A nanobody against a 2'-5' RNA ligase family protein

The surface this nanobody covers is a mixture of loops and strands on its target, a 2'-5' RNA ligase family protein from Lachnospiraceae. Aromatic and other nonpolar side chains form one patch, and lysines, a glutamate and an asparagine offer charged and polar partners nearby. Every structure and outcome described here is computed, and none has been measured.

Target sequence: MYLISIYFDEATNKRIQRYINLVAEKTGNTFMTDGHVPPHITISAFETREEANVKKVLQERFSTLQKGELMWCSVGTFFPYVLYLTPVLNEYVHKLSREIYECLFEMGGIEISKFYRPFQWLPHTTIGKKLSQDEMRIAFEILQENFSVFQGTVTHIGLARPNPHRDLMCVELKDSESIL

Starting nanobody: QVQLVESGGGLVQTGGSLRLSCAASGRTSDIYAMGWFRQAPGKEREFVSSINVIEGDTFYANSVKGRFTISRDNAKNTVYLQMNSLKAEDTAVYYCAALENMLSRTDEVEGYSYWGQGTQVTVSS

Co-folded model of the target and the binder:
Amino acid sequence: MYLISIYFDEATNKRIQRYINLVAEKTGNTFMTDGHVPPHITISAFETREEANVKKVLQERFSTLQKGELMWCSVGTFFPYVLYLTPVLNEYVHKLSREIYECLFEMGGIEISKFYRPFQWLPHTTIGKKLSQDEMRIAFEILQENFSVFQGTVTHIGLARPNPHRDLMCVELKDSESIL
Amino acid sequence: QVQLVESGGGLVQTGGSLRLSCAASGRTSDIYAMGWFRQAPGKEREFVSSINVIEGDTFYANSVKGRFTISRDNAKNTVYLQMNSLKAEDTAVYYCAALENMLSRTDEVEGYSYWGQGTQVTVSS
């Protein structure tokens, strides 16, 4: 499996990492804090036999994409063991999802996960994984006490493989156009 | 539209090991997670382990954690359950299952749409 993910500026990463650390501290579950994966949103998942060609095409496409803003508005879960922050699906991130999907689709021979198709994609930023039933209850209590809505900046896009996590590329996005 | 074929069941002594396999075919791109469940005589089918096909995240029932390992071969669309340190209470029919809905719980029978026929595991003292 290959994953395309977006990443954030330092201030946004620190805010999200604070929630990751708070969940780990209060539950005693260190799975997320032992990992080396930065805060992210995965925008596509796919299989290919043509890794080198896909990397070449994605390197060019990534260099044309722009930075943008997101807001994280709630806490969600994939039961029974995943806790995440929910970003608002705005025009910016929907456009990223659509552009990446179309790029992969046009290459041909790419098996794109249906869970990352435009309009079927549920964007999320994971802050807890492999939580037990008791740990999940503790995590929700702590987030009820501490979570508030925040905004952040998308600055990078990358290609990786999971388990173990291995980055194949990471590209800084273009600055948004100035309103002069 | 997904077919699951299990193999690897059998008779083993307490403390022994066994490896189950489940090959998936058909519309495998629709699968979000695969799991192992088991049913002992006179008992309900219970969760054993699951693995998602996106990031390979694994989850285990408390009764098997540390003894059983689930893994997946994406190239073969095959999921494995390595069972170590087997106990008499592990005796059951083991079922492979596939789940299509990312929002469904991966530890419940009701979330799984496709099932294998089952393979018997018997642990003798």

Residues are numbered sequentially along each chain, without an antibody numbering scheme. At the start, the binder's CDR2 loop forms salt bridges from Glu55 and Asp57 to target Lys129. Its CDR3 lies over target Phe78, Phe79, Pro80, Phe115 and Leu122, while Tyr32 of its CDR1 also meets Phe115. Each trial makes replacements in the binder and is compared with the baseline, the best design so far.

Trial 1. D57Q+F59M+D107N is predicted to destabilize the complex greatly. In the baseline, binder Asp57 pairs with target Lys129, binder Phe59 rests against target Pro80 and Tyr81, and binder Asp107 in CDR3 also touches Pro80. The variant has no reliable placement, so its contacts are unknown. Removing two negative charges and an aromatic ring together leaves several possible causes.

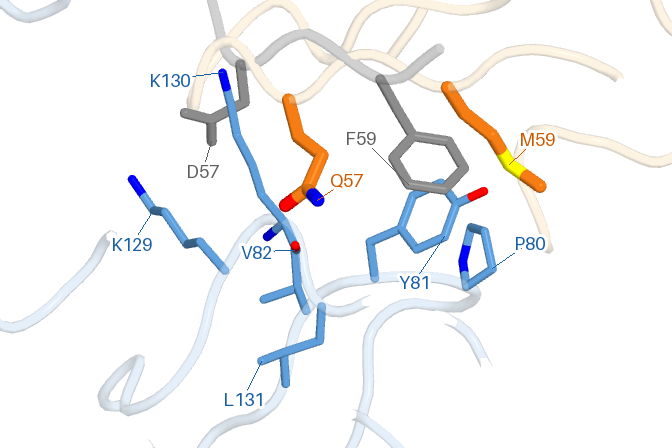
D57Q and F59M near target Pro80, Tyr81 and Lys129, with old side chains in gray, new ones in orange and target residues in blue. Dashes in these pictures mark polar contacts in a single prediction; a bond that most other predictions lack is treated as absent in the text.

Trial 2. For D57Y+F59Y+S104L, the prediction is severe destabilization, again without a dependable pose. Binder position 59 stays aromatic, and the original Ser104 in CDR3 only grazes target Phe79. Tyrosine at binder position 57 cannot form a salt bridge with target Lys129, which is a plausible cause, though not an isolated one.

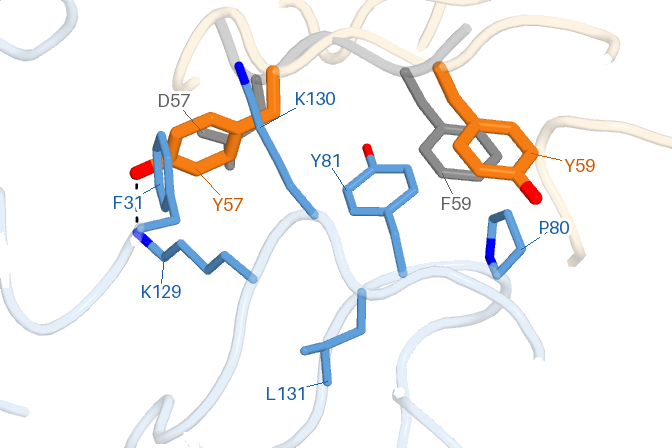
D57Y and F59Y with target Phe31, Pro80, Tyr81, Lys129 and Lys130.

Trial 3. F59L+D107Y is also predicted to destabilize the complex sharply. Both binder positions originally touch target Pro80, and the variant cannot be placed with confidence. Binder Asp57 is intact here, so other changes are enough to upset the interface. Leucine may lack the flat face that suits Pro80 and Tyr81, or tyrosine may be too bulky at binder position 107.

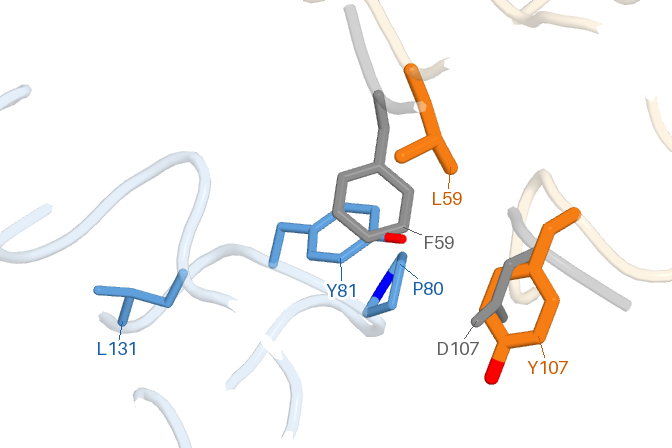
F59L and D107Y beside target Pro80, Tyr81 and Leu131.

Trial 4. V53I+S104N leaves predicted stability about the same. Before and after, binder position 53 in CDR2 only brushes target Met1, and binder position 104 only brushes target Phe79. Binder Arg105 loses its contact with target Pro80 at no evident cost. These marginal positions appear to tolerate modest changes, and the baseline stays.

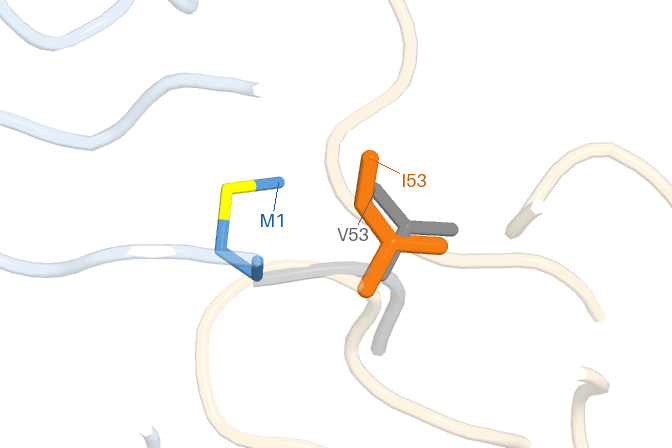
V53I next to target Met1.

Trial 5. I54L+T58Y+L103D is predicted to destabilize the complex, despite some new contacts. In CDR2, binder Leu54 keeps target Tyr116 and adds Phe78, while the backbone of binder Tyr58 gains a hydrogen bond to target Lys130. However, binder Asp103 in CDR3 gives up leucine's contact with target Phe78, and binder Glu55 loses target Pro162. A carboxylate is a poor partner for a nonpolar patch, which may outweigh the gains.

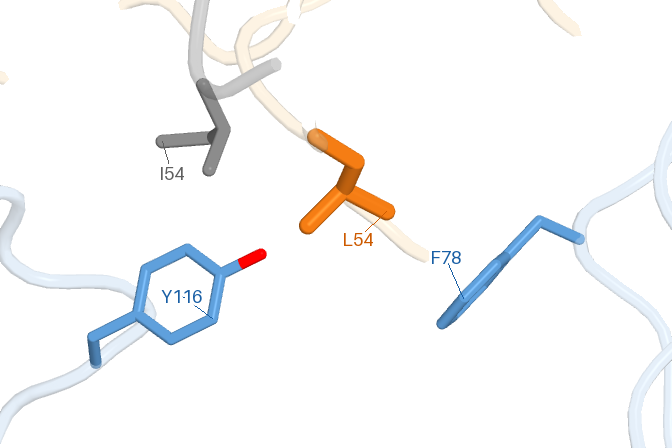
I54L with target Phe78 and Tyr116, the old binder laid onto the new pose.

Trial 6. Destabilization is likewise predicted for G56N+E100I. Binder Gly56 in CDR2 makes a backbone hydrogen bond to target Asn163, whereas Asn56 has only glancing contact with that residue and Met1. Binder position 100 in CDR3 remains peripheral. Binder Asp57 gains target Val82, but binder Glu55 and Leu103 lose target Pro162 and Phe78, respectively. The missing hydrogen bond may be part of the cost.

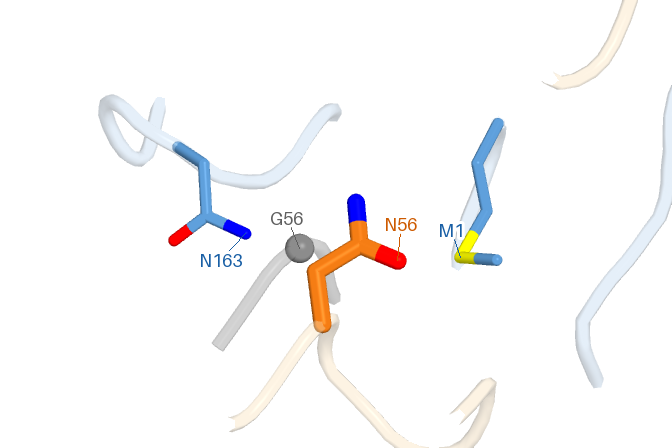
G56N near target Met1 and Asn163.

Trial 7. D57S+F59M+L103I is predicted to destabilize the complex markedly, and no trustworthy pose emerges. The replaced binder residues had engaged target Lys129, Pro80 with Tyr81, and Phe78, in that order. As in trials 1 and 2, losing the acid at binder position 57 accompanies a large loss, but each time position 59 changes too.

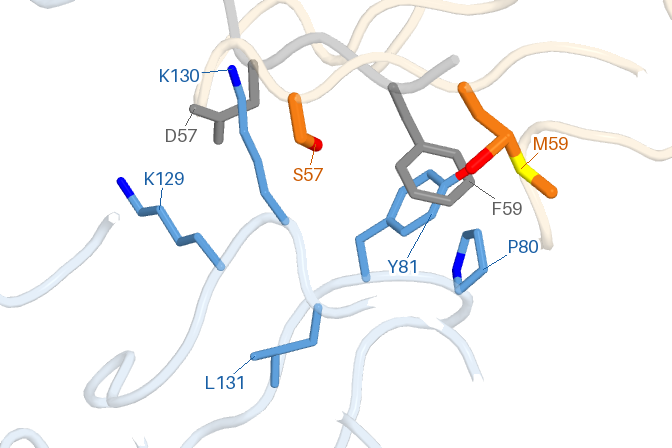
D57S and F59M with target Pro80, Tyr81, Lys129 and Lys130.

Trial 8. S29T+E100V is predicted to stabilize the complex and becomes the baseline. Binder Ser29 in CDR1 only skims target Lys114. Thr29 sits against target Glu111 and Ile112, forms a backbone-to-backbone hydrogen bond with Lys114, and hydrogen-bonds to Arg117. Threonine keeps the hydroxyl and adds a methyl group, which may help it settle against this target loop. Binder Val100 makes little contact, like the glutamate before it, but its contribution cannot be excluded.

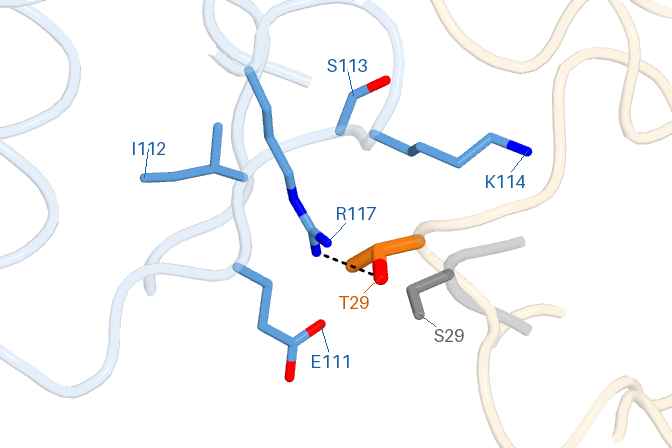
S29T beside target Glu111, Ile112, Lys114 and Arg117.

Trial 9. With D57E+F59Y+L103F, the prediction is a more stable complex, and all three are carried forward. Binder Glu57 preserves the salt bridge to target Lys129 and also reaches Phe31. Binder Tyr59 keeps target Tyr81 and exchanges Pro80 for Lys130, to which the backbone of binder Thr58 now hydrogen-bonds. Binder Phe103 covers target Leu122 as well as Phe78. Each replacement extends a side chain while retaining its character, a likely reason for the shared gain. F59Y also appears in trial 2, so that loss probably depends on its companions.

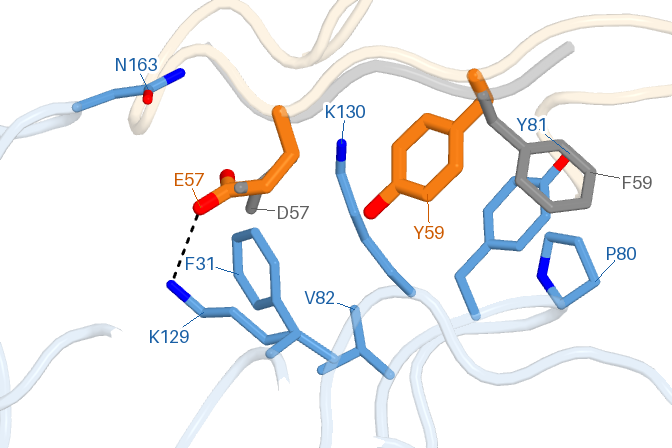
D57E and F59Y with target Phe31, Tyr81, Lys129 and Lys130.

Trial 10. Y32L+S104G makes no appreciable difference to predicted stability and is not adopted. Binder Leu32 lies against target Phe115 as tyrosine does, suggesting that nonpolar contact suffices there without a ring. Binder Gly104 stays at the fringe of target Phe79, and binder Met102 picks up contact with target Leu122.

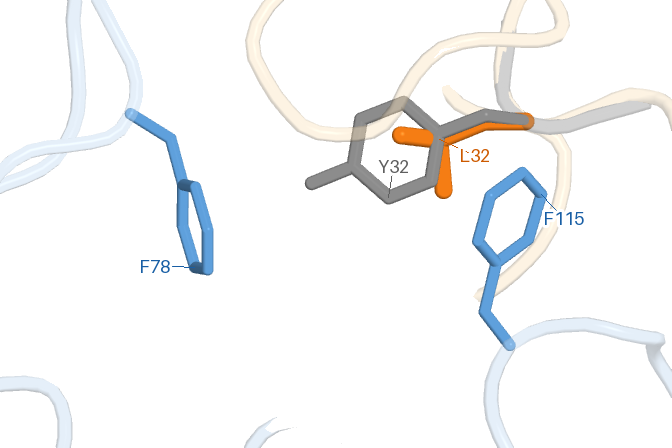
Y32L near target Phe78 and Phe115.

Trial 11. E55W+F103L is predicted to destabilize the complex substantially. Binder Trp55 finds target Leu3, Phe78 and His124, but sacrifices the salt bridge to Lys129. Binder Leu103 loses target Phe78 and scarcely reaches Leu122, while binder Ile54 trades target Ala45 for Phe115. The new nonpolar contacts apparently cannot make up for the lost charge pair and the smaller side chain at binder position 103.

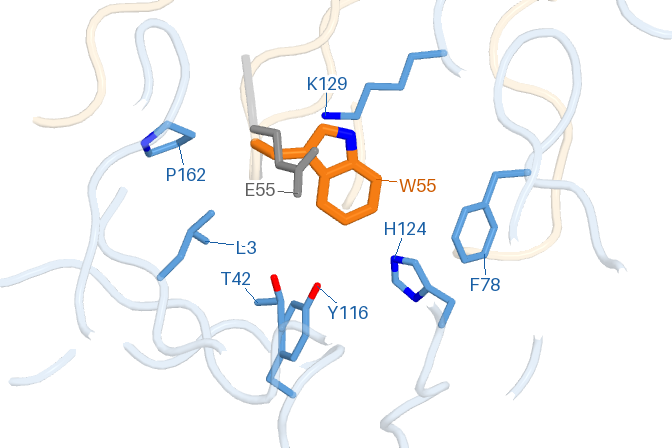
E55W among target Leu3, Phe78, His124 and Lys129.

Trial 12. A large destabilization is predicted for V53N+G56H. Binder Asn53 remains marginal to target Met1. Binder His56 rests against Met1 but lacks glycine's backbone hydrogen bond to target Asn163. Farther away, binder Thr29 loses target Ile112 and Arg117, and binder Glu57 loses target Phe31. Such scattered losses suggest that the changes in CDR2 disturb how the whole binder sits.

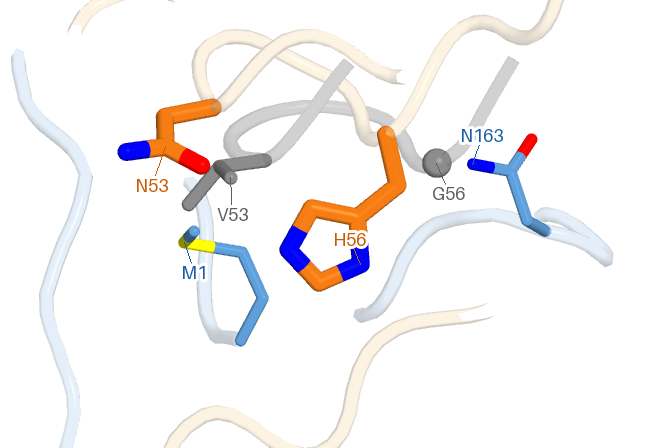
G56H and V53N with target Met1 and Asn163.

Trial 13. E55D+G56E is predicted to stabilize the complex, giving a new baseline. The shorter binder Asp55 still pairs with target Lys129. Binder Glu56 retains the backbone hydrogen bond to target Asn163, adds a hydrogen bond to the backbone of Met1, and lies against Pro162. These gains seem to outweigh its proximity to the like charge of target Glu47 and the loss of the bridge from binder Glu57 to Lys129. Binder position 56 can therefore take a side chain, at least beside Asp55.

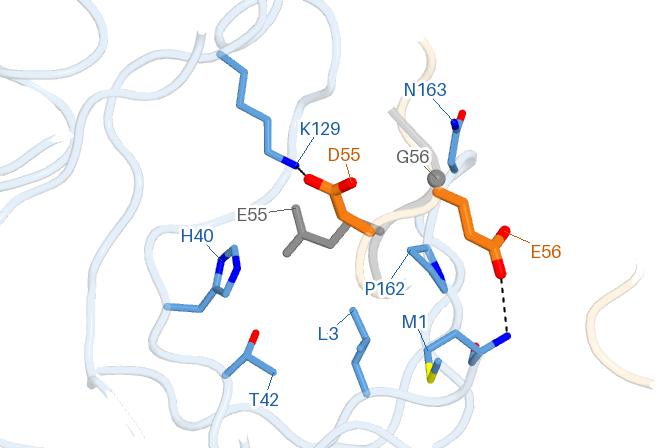
E55D and G56E near target Met1, Lys129, Pro162 and Asn163.

Trial 14. D55S+D107E is predicted to destabilize the complex heavily, leaving the binder's position uncertain. Serine cannot reproduce the salt bridge from binder Asp55 to target Lys129, whereas binder position 107, beside target Pro80, keeps its charge. The lost bridge is the likelier explanation, although the longer glutamate could also fit poorly.

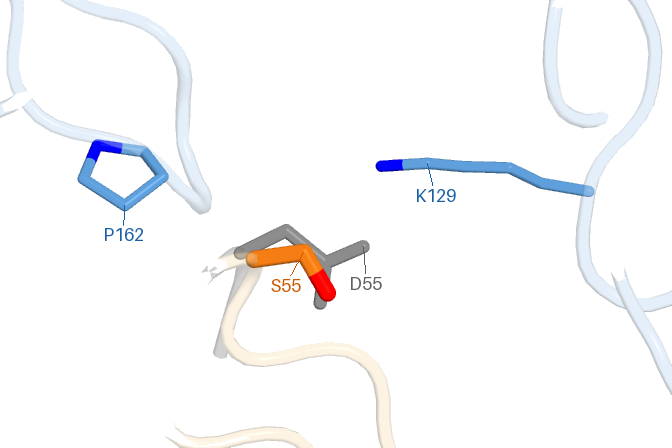
D55S with target Lys129 and Pro162, the variant laid onto the earlier design's pose.

Trial 15. T29S+E56G+Y59F restores three starting residues and is predicted to destabilize the complex greatly. Binder Ser29 keeps the hydrogen bonds to target Lys114 and Arg117 but loses Glu111 and Ile112. Binder Gly56 retains only the bond to target Asn163. Binder Phe59 has the same partners as tyrosine, although neighbouring Glu57 loses contact with target Lys130. The lost contacts point toward the threonine methyl and the Glu56 side chain, without separating their effects.

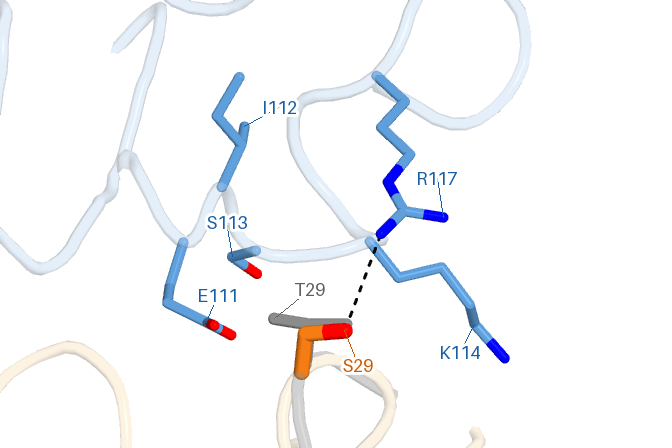
T29S with target Glu111, Ile112, Lys114 and Arg117.

Trial 16. For N101I+M102Y+T106D, all in CDR3, the complex is predicted to be far less stable, and no pose is convincing. Binder Asn101 and Thr106 make only slight contact in the baseline, but binder Met102 nestles among target Phe78, Phe115 and Leu122. A rigid tyrosine may not fit where flexible methionine does. The new charge near target Phe79, Pro80 and Tyr81 could also be costly.

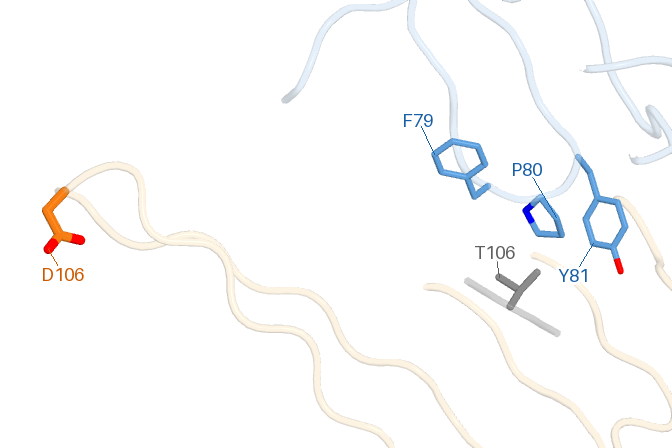
T106D beside target Phe79, Pro80 and Tyr81, the variant laid onto the earlier design's pose.

Trial 17. D55S+E56R is predicted to destabilize the complex severely, with no reliable placement. It removes the binder acid that pairs with target Lys129 and reverses the charge of the residue that meets target Met1, Pro162 and Asn163. Arginine might seem a good match for nearby target Glu47, but no net benefit appears. D55S is shared with trial 14, which strengthens the suspicion that its charge matters.

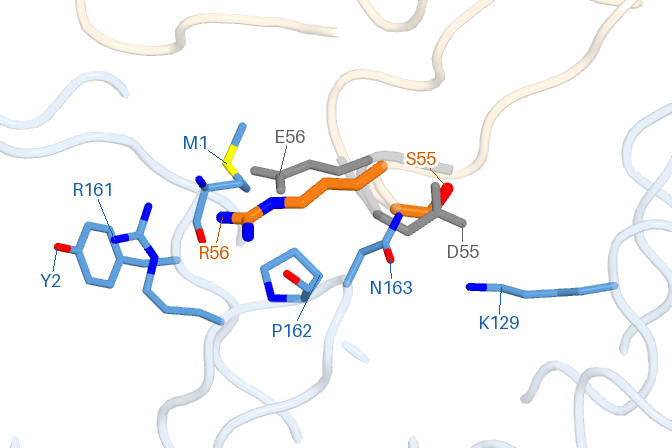
E56R and D55S near target Met1, Lys129, Pro162 and Asn163, the variant laid onto the earlier design's pose.

The best design overall comes from trial 13 and carries S29T+E55D+G56E+D57E+F59Y+E100V+L103F. It is predicted to form a much more stable complex than the starting nanobody, with a confidently modelled interface. In that model, binder Glu57 forms a salt bridge with target Lys130, and the backbone of binder Val100 hydrogen-bonds to target Lys114.

Final nanobody: QVQLVESGGGLVQTGGSLRLSCAASGRTTDIYAMGWFRQAPGKEREFVSSINVIDEETYYANSVKGRFTISRDNAKNTVYLQMNSLKAEDTAVYYCAALVNMFSRTDEVEGYSYWGQGTQVTVSS

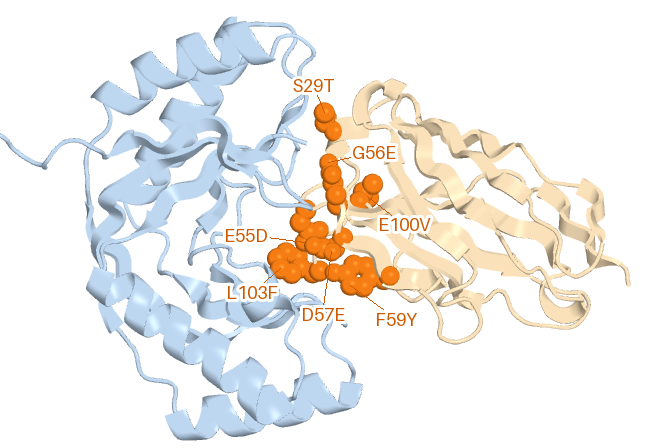
The whole final complex, with the target in pale blue, the binder in pale orange and side chains that differ from the start as orange spheres.

For this target, the predictions favor an acidic CDR2, with binder Asp55 and Glu57 facing target Lys129 and Lys130, and binder Glu56 reaching target Met1, Pro162 and Asn163. They favor an aromatic ring at binder position 59 against target Tyr81, and nonpolar Met102 and Phe103 in the binder over target Phe78, Phe115 and Leu122. In CDR1, binder Thr29 offers both hydrogen bonding and close contact along the target loop from Glu111 to Arg117. Binder positions 32 and 104 appear more forgiving.

The predictions argue against removing the acids at binder positions 55 and 57, losing the ring at 59, putting a charge at 103, or giving up the backbone hydrogen bond at 56. Because every trial combines replacements, these preferences are inferred from patterns across the trials. The consistent theme is to add contacts while keeping acids opposite the target's lysines and nonpolar side chains over its aromatic patch.